# Fitting a nanobody to ribosomal protein L7Ae

How does a binder cover nonpolar side chains without stranding the charged ones beside them away from water? This site on Eubacterium ribosomal protein L7Ae mixes both kinds across helices, a strand and loops.

Target sequence: MNSNISFLGIITKAGKVVSGDESVLDTIRSGKAKLVLVASDASDNTIKKYTDKCSYYKVDIKVVSTKEELGMLTGTSIRAVVAIVDENMANTLKSKIEKV

Starting nanobody: QVQLQESGGGLVQAGGSLRLSCTYSGQKSSIIEMGWFRQAPGKERETVATIIMLTDVTQYADAVKGRFTISRDNAKDTVYLEMNSLKPEDTAVYYCASLRRGSPSLWFDNWGQGTQVTVSS

The predicted pose of the binder on its target:
Amino acid sequence: MNSNISFLGIITKAGKVVSGDESVLDTIRSGKAKLVLVASDASDNTIKKYTDKCSYYKVDIKVVSTKEELGMLTGTSIRAVVAIVDENMANTLKSKIEKV
Amino acid sequence: QVQLQESGGGLVQAGGSLRLSCTYSGQKSSIIEMGWFRQAPGKERETVATIIMLTDVTQYADAVKGRFTISRDNAKDTVYLEMNSLKPEDTAVYYCASLRRGSPSLWFDNWGQGTQVTVSS
Repeated sequence: MNSNISFLGIITKAGKVVSGDESVLDTIRSGKAKLVLVASDASDNTIKKYTDKCSYYKVDIKVVSTKEELGMLTGTSIRAVVAIVDENMANTLKSKIEKV
Repeated sequence: QVQLQESGGGLVQAGGSLRLSCTYSGQKSSIIEMGWFRQAPGKERETVATIIMLTDVTQYADAVKGRFTISRDNAKDTVYLEMNSLKPEDTAVYYCASLRRGSPSLWFDNWGQGTQVTVSS
């Protein structure tokens, strides 16, 4: 597991990850989403939907990893999109992703 | 495999402008995102600007917002970084990078060789 994204597992254990299409959209619209991750192998419709939504609501978004890895780190088999709702943990994860 | 070639770097006075170009070739249809990064001597490489190829949604580092613009021209297979109001702090090697759909790497997985930008006071 790549160290850049593995911190997401810690965020999940802290209860600070929202997943599922409807829940993530609500979190973006409400201002609670501090960082959104979209899997790089998500469908074109999914990538477009969340990049457009995050752009409109001024939420940071990263296209990273895969559906399998995001799923594993958040307690499911596959997951195309997740939101982090803790600002400090989101900033830490963003820093780790960008430290390639 | 995607191949990236940067150009347009050079020496410029503070307050000046440069445009960097990055031409991409190879398996171009798999590119989901492109970006510009920079590394100054003794510092870690940092994000400058990114663009999502499906939507043209862009993101910028705070230090360059309002001064730099990332854009692309699909007809020329090229991504640009327009750099205006340049400061000595912008001096760095600038790298173009791409992310392939479904890459096992976490983030940008392919990098150009870099082009030097030097801003004199």

All structures, and the effects of all edits, are computed rather than measured. Numbering is sequential along each chain and follows no antibody scheme.

At the start, the binder's CDR2 loop lies along the target helix bearing Asp44, Ile47 and Thr51. CDR1 meets target Ile47 and Val63, while CDR3 reaches the Ser40 loop, the strand and both ends of the target chain. Each variant is made from, and compared with, the working design, meaning the best so far.

## The target's chain ends and the start of its Asp44 helix

In which direction do L54Q and L106E together push binding? Sharply downward, in the prediction. Binder Leu54 originally rests on target Asp44 and Ile47, and binder Leu106 on target Asn2, Asn4 and Ile5. The variant cannot be placed reliably, so its contacts are unknown. Polar replacements may be costly to bury here, but neither edit can be blamed alone.

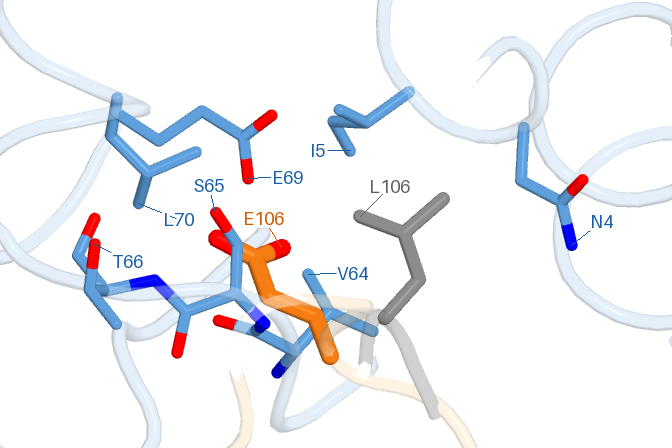
L106E laid onto the earlier design's pose near target Asn4, Ile5 and Glu69, with the old side chain gray, the new one orange and target residues blue. The close-ups each come from a single predicted structure, whose polar contacts are dashed; the description keeps to bonds found in a majority of the models.

Does W107Y make the binder stick better? No, predicted binding stays roughly where it was. Binder Trp107 covers target Lys62, Val64, Ile97, Glu98 and Val100. Tyrosine keeps only Val100 of these, but touches and hydrogen-bonds to target Asn4, while binder Phe37 and Thr47 pick up target Val100 and Glu98, respectively. Gains and losses appear to cancel, and tryptophan stays.

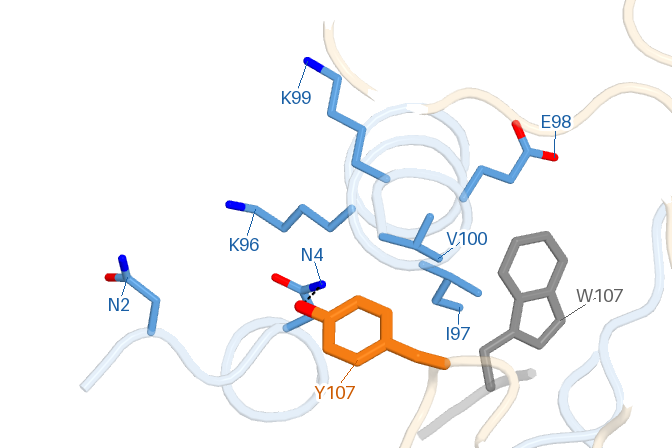
W107Y near target Asn4, Ile97, Glu98 and Val100.

Does L106I improve or worsen binding? It is predicted to improve it. Like leucine, binder Ile106 lies against target Asn2 and Ile5. It gives up Asn4 in this model, but its backbone now hydrogen-bonds to that of target Ser65. Isoleucine branches nearer the main chain and favors extended conformations, which may help seat the loop. L106I joins the working design.

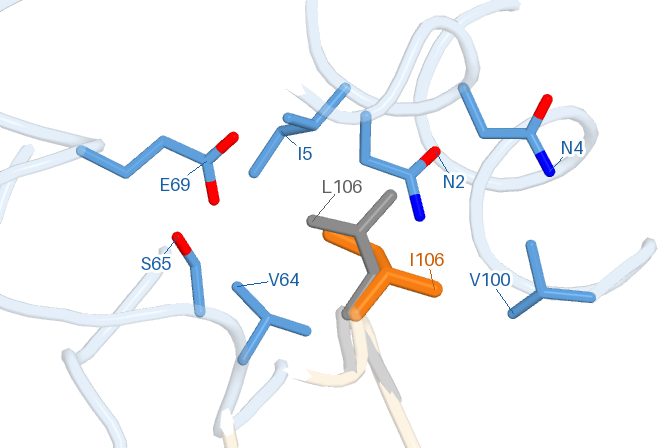
L106I near target Asn2, Asn4, Ile5 and Ser65.

How does binding shift, if at all, with R101L? The prediction shifts far downward. Binder Arg101 forms a salt bridge with target Asp44 and a hydrogen bond to the backbone of target Ala42. Leucine's side chain can supply neither, and no trustworthy arrangement of the complex emerges. Arginine probably anchors this part of CDR3, and it is kept.

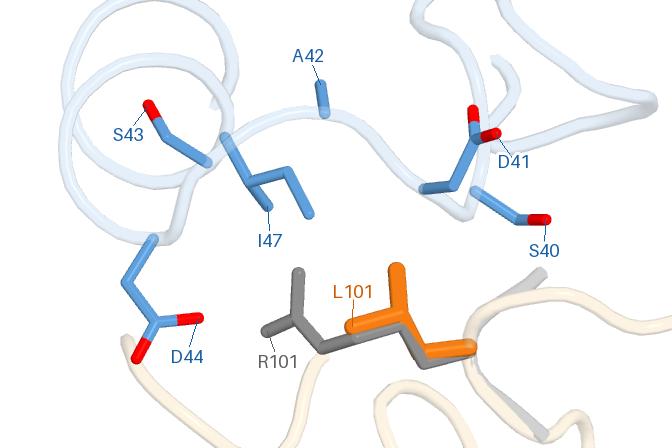
R101L laid onto the earlier design's pose near target Ala42 and Asp44.

## Between the helix and the strand

Which way do I32L and S105A push binding? Upward, as modelled. Binder Leu32 keeps isoleucine's contact with target Ile47 and trades target Val63 for Ser40. Binder residue 105 only grazes target Ser65, as serine or as alanine, and binder Val57 leaves target Thr51. These contacts do not clearly explain the gain or assign it to either edit. Both are carried forward.

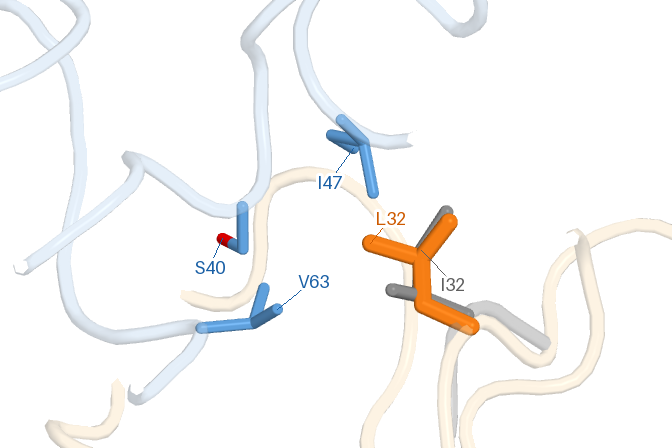
I32L beside target Ser40, Ile47 and Val63.

Does L99K tighten the binder's hold? No, it makes predicted binding worse. Binder Leu99 sits against target Val63, whereas lysine merely brushes target Ser40, Val63 and Ser65. Binder Trp107 also loses target Val100. A flexible, charged side chain seems a poor partner for valine's hydrocarbon surface, so leucine remains.

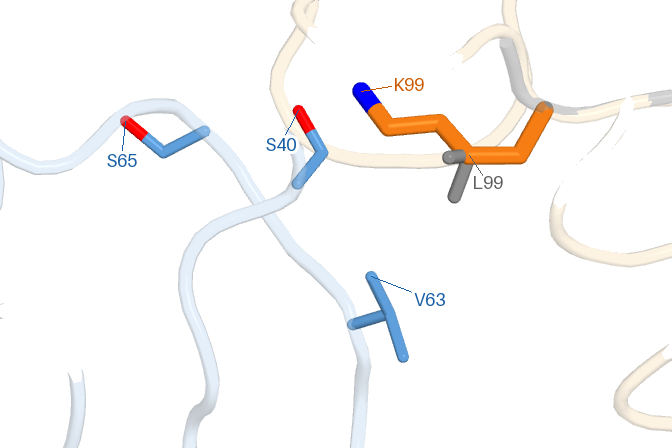
L99K near target Ser40, Val63 and Ser65.

Is binding better or worse with I52F? Better, by the prediction. Binder Ile52 reaches only Thr51 on the target helix, while Phe52 also meets Ile61 and Val63 on the target strand. Binder Leu54 gains contact with target Lys48 as well. The broad ring appears to fill the space between helix and strand, burying nonpolar surface. I52F enters the working design.

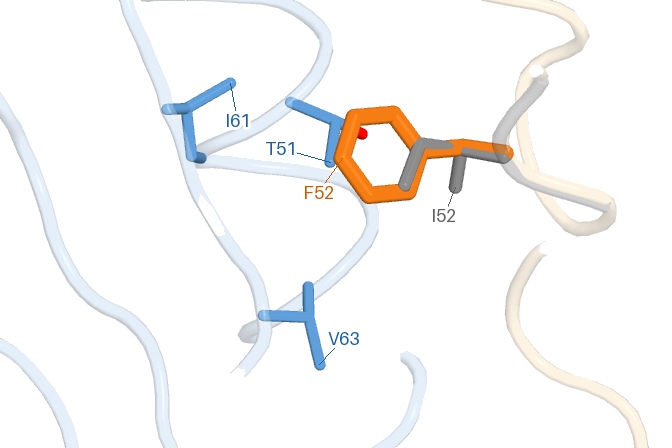
I52F beside target Thr51, Ile61 and Val63.

What shift, if any, comes with L54V and S103M? A large downward one in computed binding. Binder Leu54 nestles against target Asp44, Ile47 and Lys48, but the shorter valine hardly reaches Asp44 and Lys48. Binder residue 103 keeps its backbone hydrogen bond to target Ser40. Elsewhere, binder Thr47, Thr55 and Ile106 lose their links to target Glu98, Asp52 and Ile5, respectively. Lost reach at binder position 54 is a plausible cause, though methionine may contribute. Neither edit is kept.

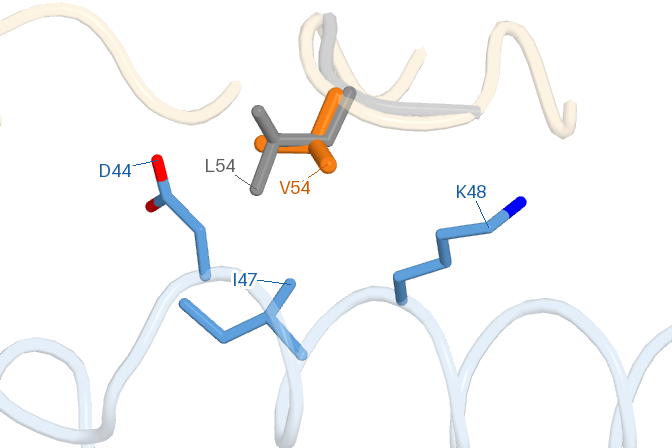
L54V near target Asp44, Ile47 and Lys48.

## The Thr51 patch and the target's amino terminus

In which direction do F52H and I106T move binding? Downward, the prediction says. Binder His52 retains target Thr51 but loses Ile61 and Val63, and binder Leu54 slips off target Lys48. In the working design, binder Ile106 contacts target Asn2, Asn4, Ile5 and Ile97. Threonine keeps Asn4, Ile97 and the backbone bond to Ser65. Both edits put polar groups where nonpolar ones fit, so either could be responsible, and both are dropped.

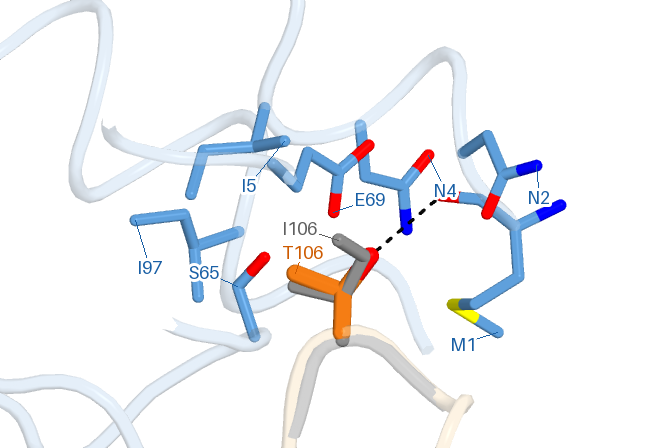
I106T near target Asn2, Asn4, Ile5, Ser65 and Ile97.

Does the binder stick better with F52L? No, predicted binding is far worse. Binder Leu52 touches target Ile47 and Thr51 but abandons the strand's Ile61 and Val63. Binder Thr55 loses its hydrogen bond to target Thr51 and its contact with Asp52, although binder Val57 regains target Thr51. Being nonpolar is apparently not enough without the ring's reach and shape. Phenylalanine stays.

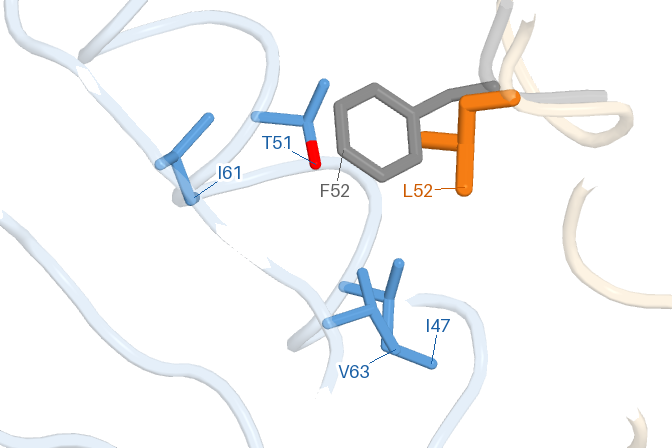
F52L beside target Ile47, Thr51, Ile61 and Val63.

Does I106G help or harm binding? It is expected to harm it. Binder Gly106 preserves the backbone bond to target Ser65, and the backbone of binder Ala105 gains a hydrogen bond to target Asn2. But isoleucine's packing against target Asn2, Asn4, Ile5 and Ile97 disappears. This suggests that the side chain matters beyond the backbone pairing, and isoleucine is retained.

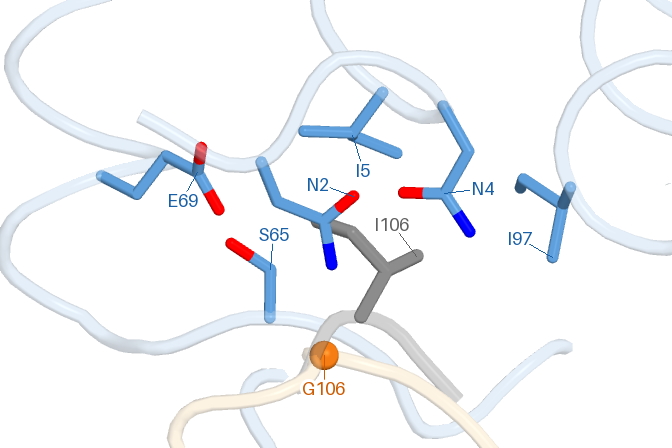
I106G near target Asn2, Asn4, Ile5, Ser65 and Ile97.

How does binding respond to F52L combined with R100E? The prediction shifts downward. Binder Leu52 again trades target Ile61 and Val63 for Ile47, and binder Val57 gains target Thr51. Binder Thr55 loses its hold on target Thr51 and Asp52, and binder Thr47 its bond to target Glu98. Binder residue 100 only skims target Ser40 with either charge. The missing ring is the likely cause, though the contacts do not explain why the drop is milder than with F52L alone. The pair is set aside.

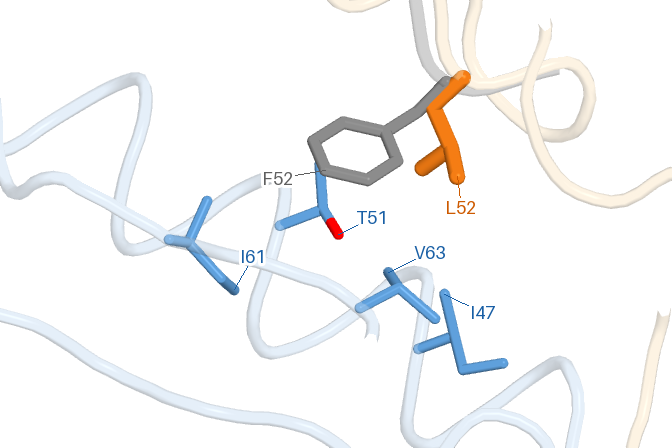
F52L in this variant, with target Ile47, Thr51, Ile61 and Val63.

## The Ser40 loop and the neighboring helix

Where does the reversal L32I push binding? Nowhere much; the prediction stays about level. Binder Ile32 keeps leucine's contact with target Ser40 and loses target Ile47, seemingly at little cost. Either isomer serves in this setting, which cautions against crediting I32L alone for its earlier gain alongside S105A. The working design keeps leucine.

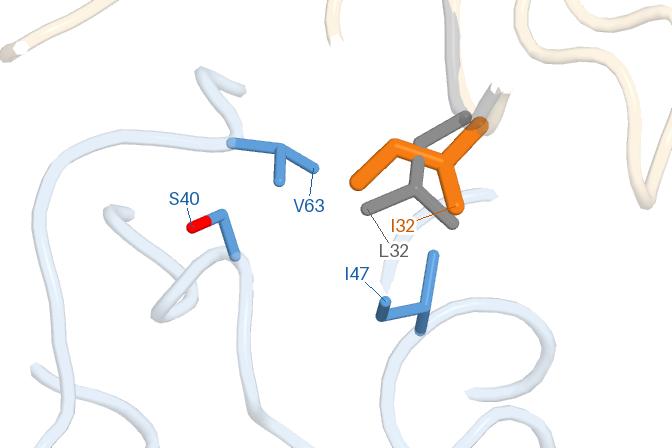
L32I beside target Ser40, Ile47 and Val63.

Do T55A and G102H strengthen the binder's grip? No, they weaken modelled binding. Binder Thr55 hydrogen-bonds to target Thr51 and leans on Lys48 and Asp52, whereas alanine lacks the hydroxyl and scarcely reaches them. Binder His102 keeps glycine's backbone pairing with target Ser40 and adds contact with Asp41, but loses a further hydrogen bond to Ser40. Binder Leu54 also leaves target Lys48. Lost hydrogen bonding at either edited position could explain the decline, and neither edit is adopted.

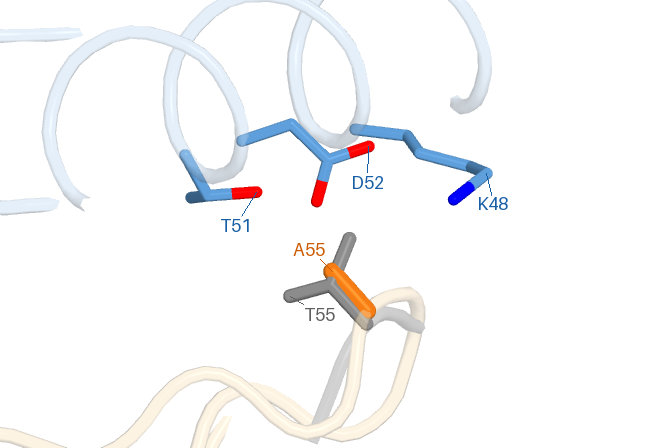
T55A near target Lys48, Thr51 and Asp52.

Do F52R and L54F improve or worsen binding? They are predicted to worsen it greatly. Binder Arg52 touches and hydrogen-bonds to target Thr51 but gives up Ile61 and Val63. Binder Phe54 holds target Lys48 without Asp44 or Ile47. Binder Val57 gains target Thr51, yet binder Thr55 loses its links to target Thr51 and Asp52, and binder Ile106 loses target Ile97. Bulk seems no substitute for fit, though each edit's share is unknown. The working design is unchanged.

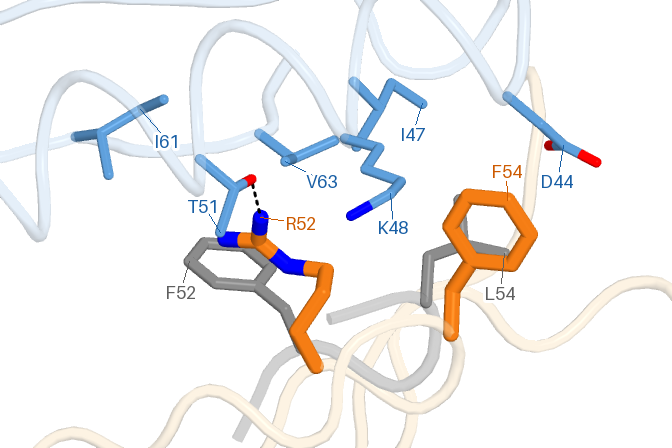
F52R and L54F near target Asp44, Ile47, Lys48, Thr51, Ile61 and Val63.

How does binding shift, if at all, with R100E alone? It makes no appreciable shift in the prediction. Whether arginine or glutamate, binder residue 100 makes only glancing contact with target Ser40, which probably explains why reversing its charge matters so little. This also supports blaming F52L for the loss when the two are combined. Arginine stays.

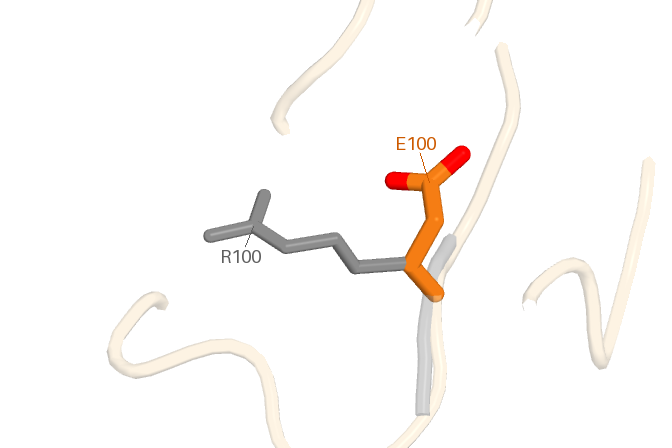
R100E, with no target residue close enough to be drawn.

## The whole interface

The best design carries I32L, I52F, S105A and L106I. It is predicted to bind far better than the starting nanobody, and its interface is modelled with confidence.

Final nanobody: QVQLQESGGGLVQAGGSLRLSCTYSGQKSSILEMGWFRQAPGKERETVATIFMLTDVTQYADAVKGRFTISRDNAKDTVYLEMNSLKPEDTAVYYCASLRRGSPAIWFDNWGQGTQVTVSS

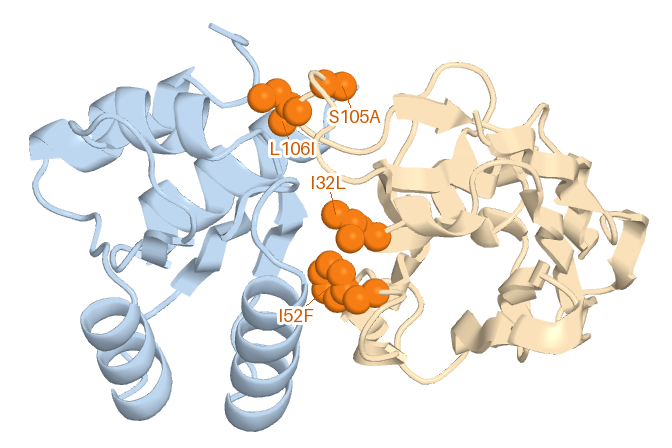
The whole final complex, with the target pale blue, the binder pale orange and the side chains that differ from the start as orange spheres.

What does this target want from a binder? The predictions favor closely fitted nonpolar side chains: phenylalanine at binder position 52 to span target Thr51, Ile61 and Val63, isoleucine at 106 against the target's amino terminus, and leucine at 99 on target Val63. They also favor a charged anchor, binder Arg101, opposite target Asp44. Binder Leu54 and Thr55 along the helix and Gly102 at the Ser40 loop look worth keeping, although that evidence comes only from paired edits.

The predictions leave room in the binder for leucine or isoleucine at 32, tryptophan or tyrosine at 107, and arginine or glutamate at 100. They argue against giving up the nonpolar ring at 52, removing the side chain at 106, placing lysine at 99, or exchanging the salt bridge at 101 for a nonpolar side chain.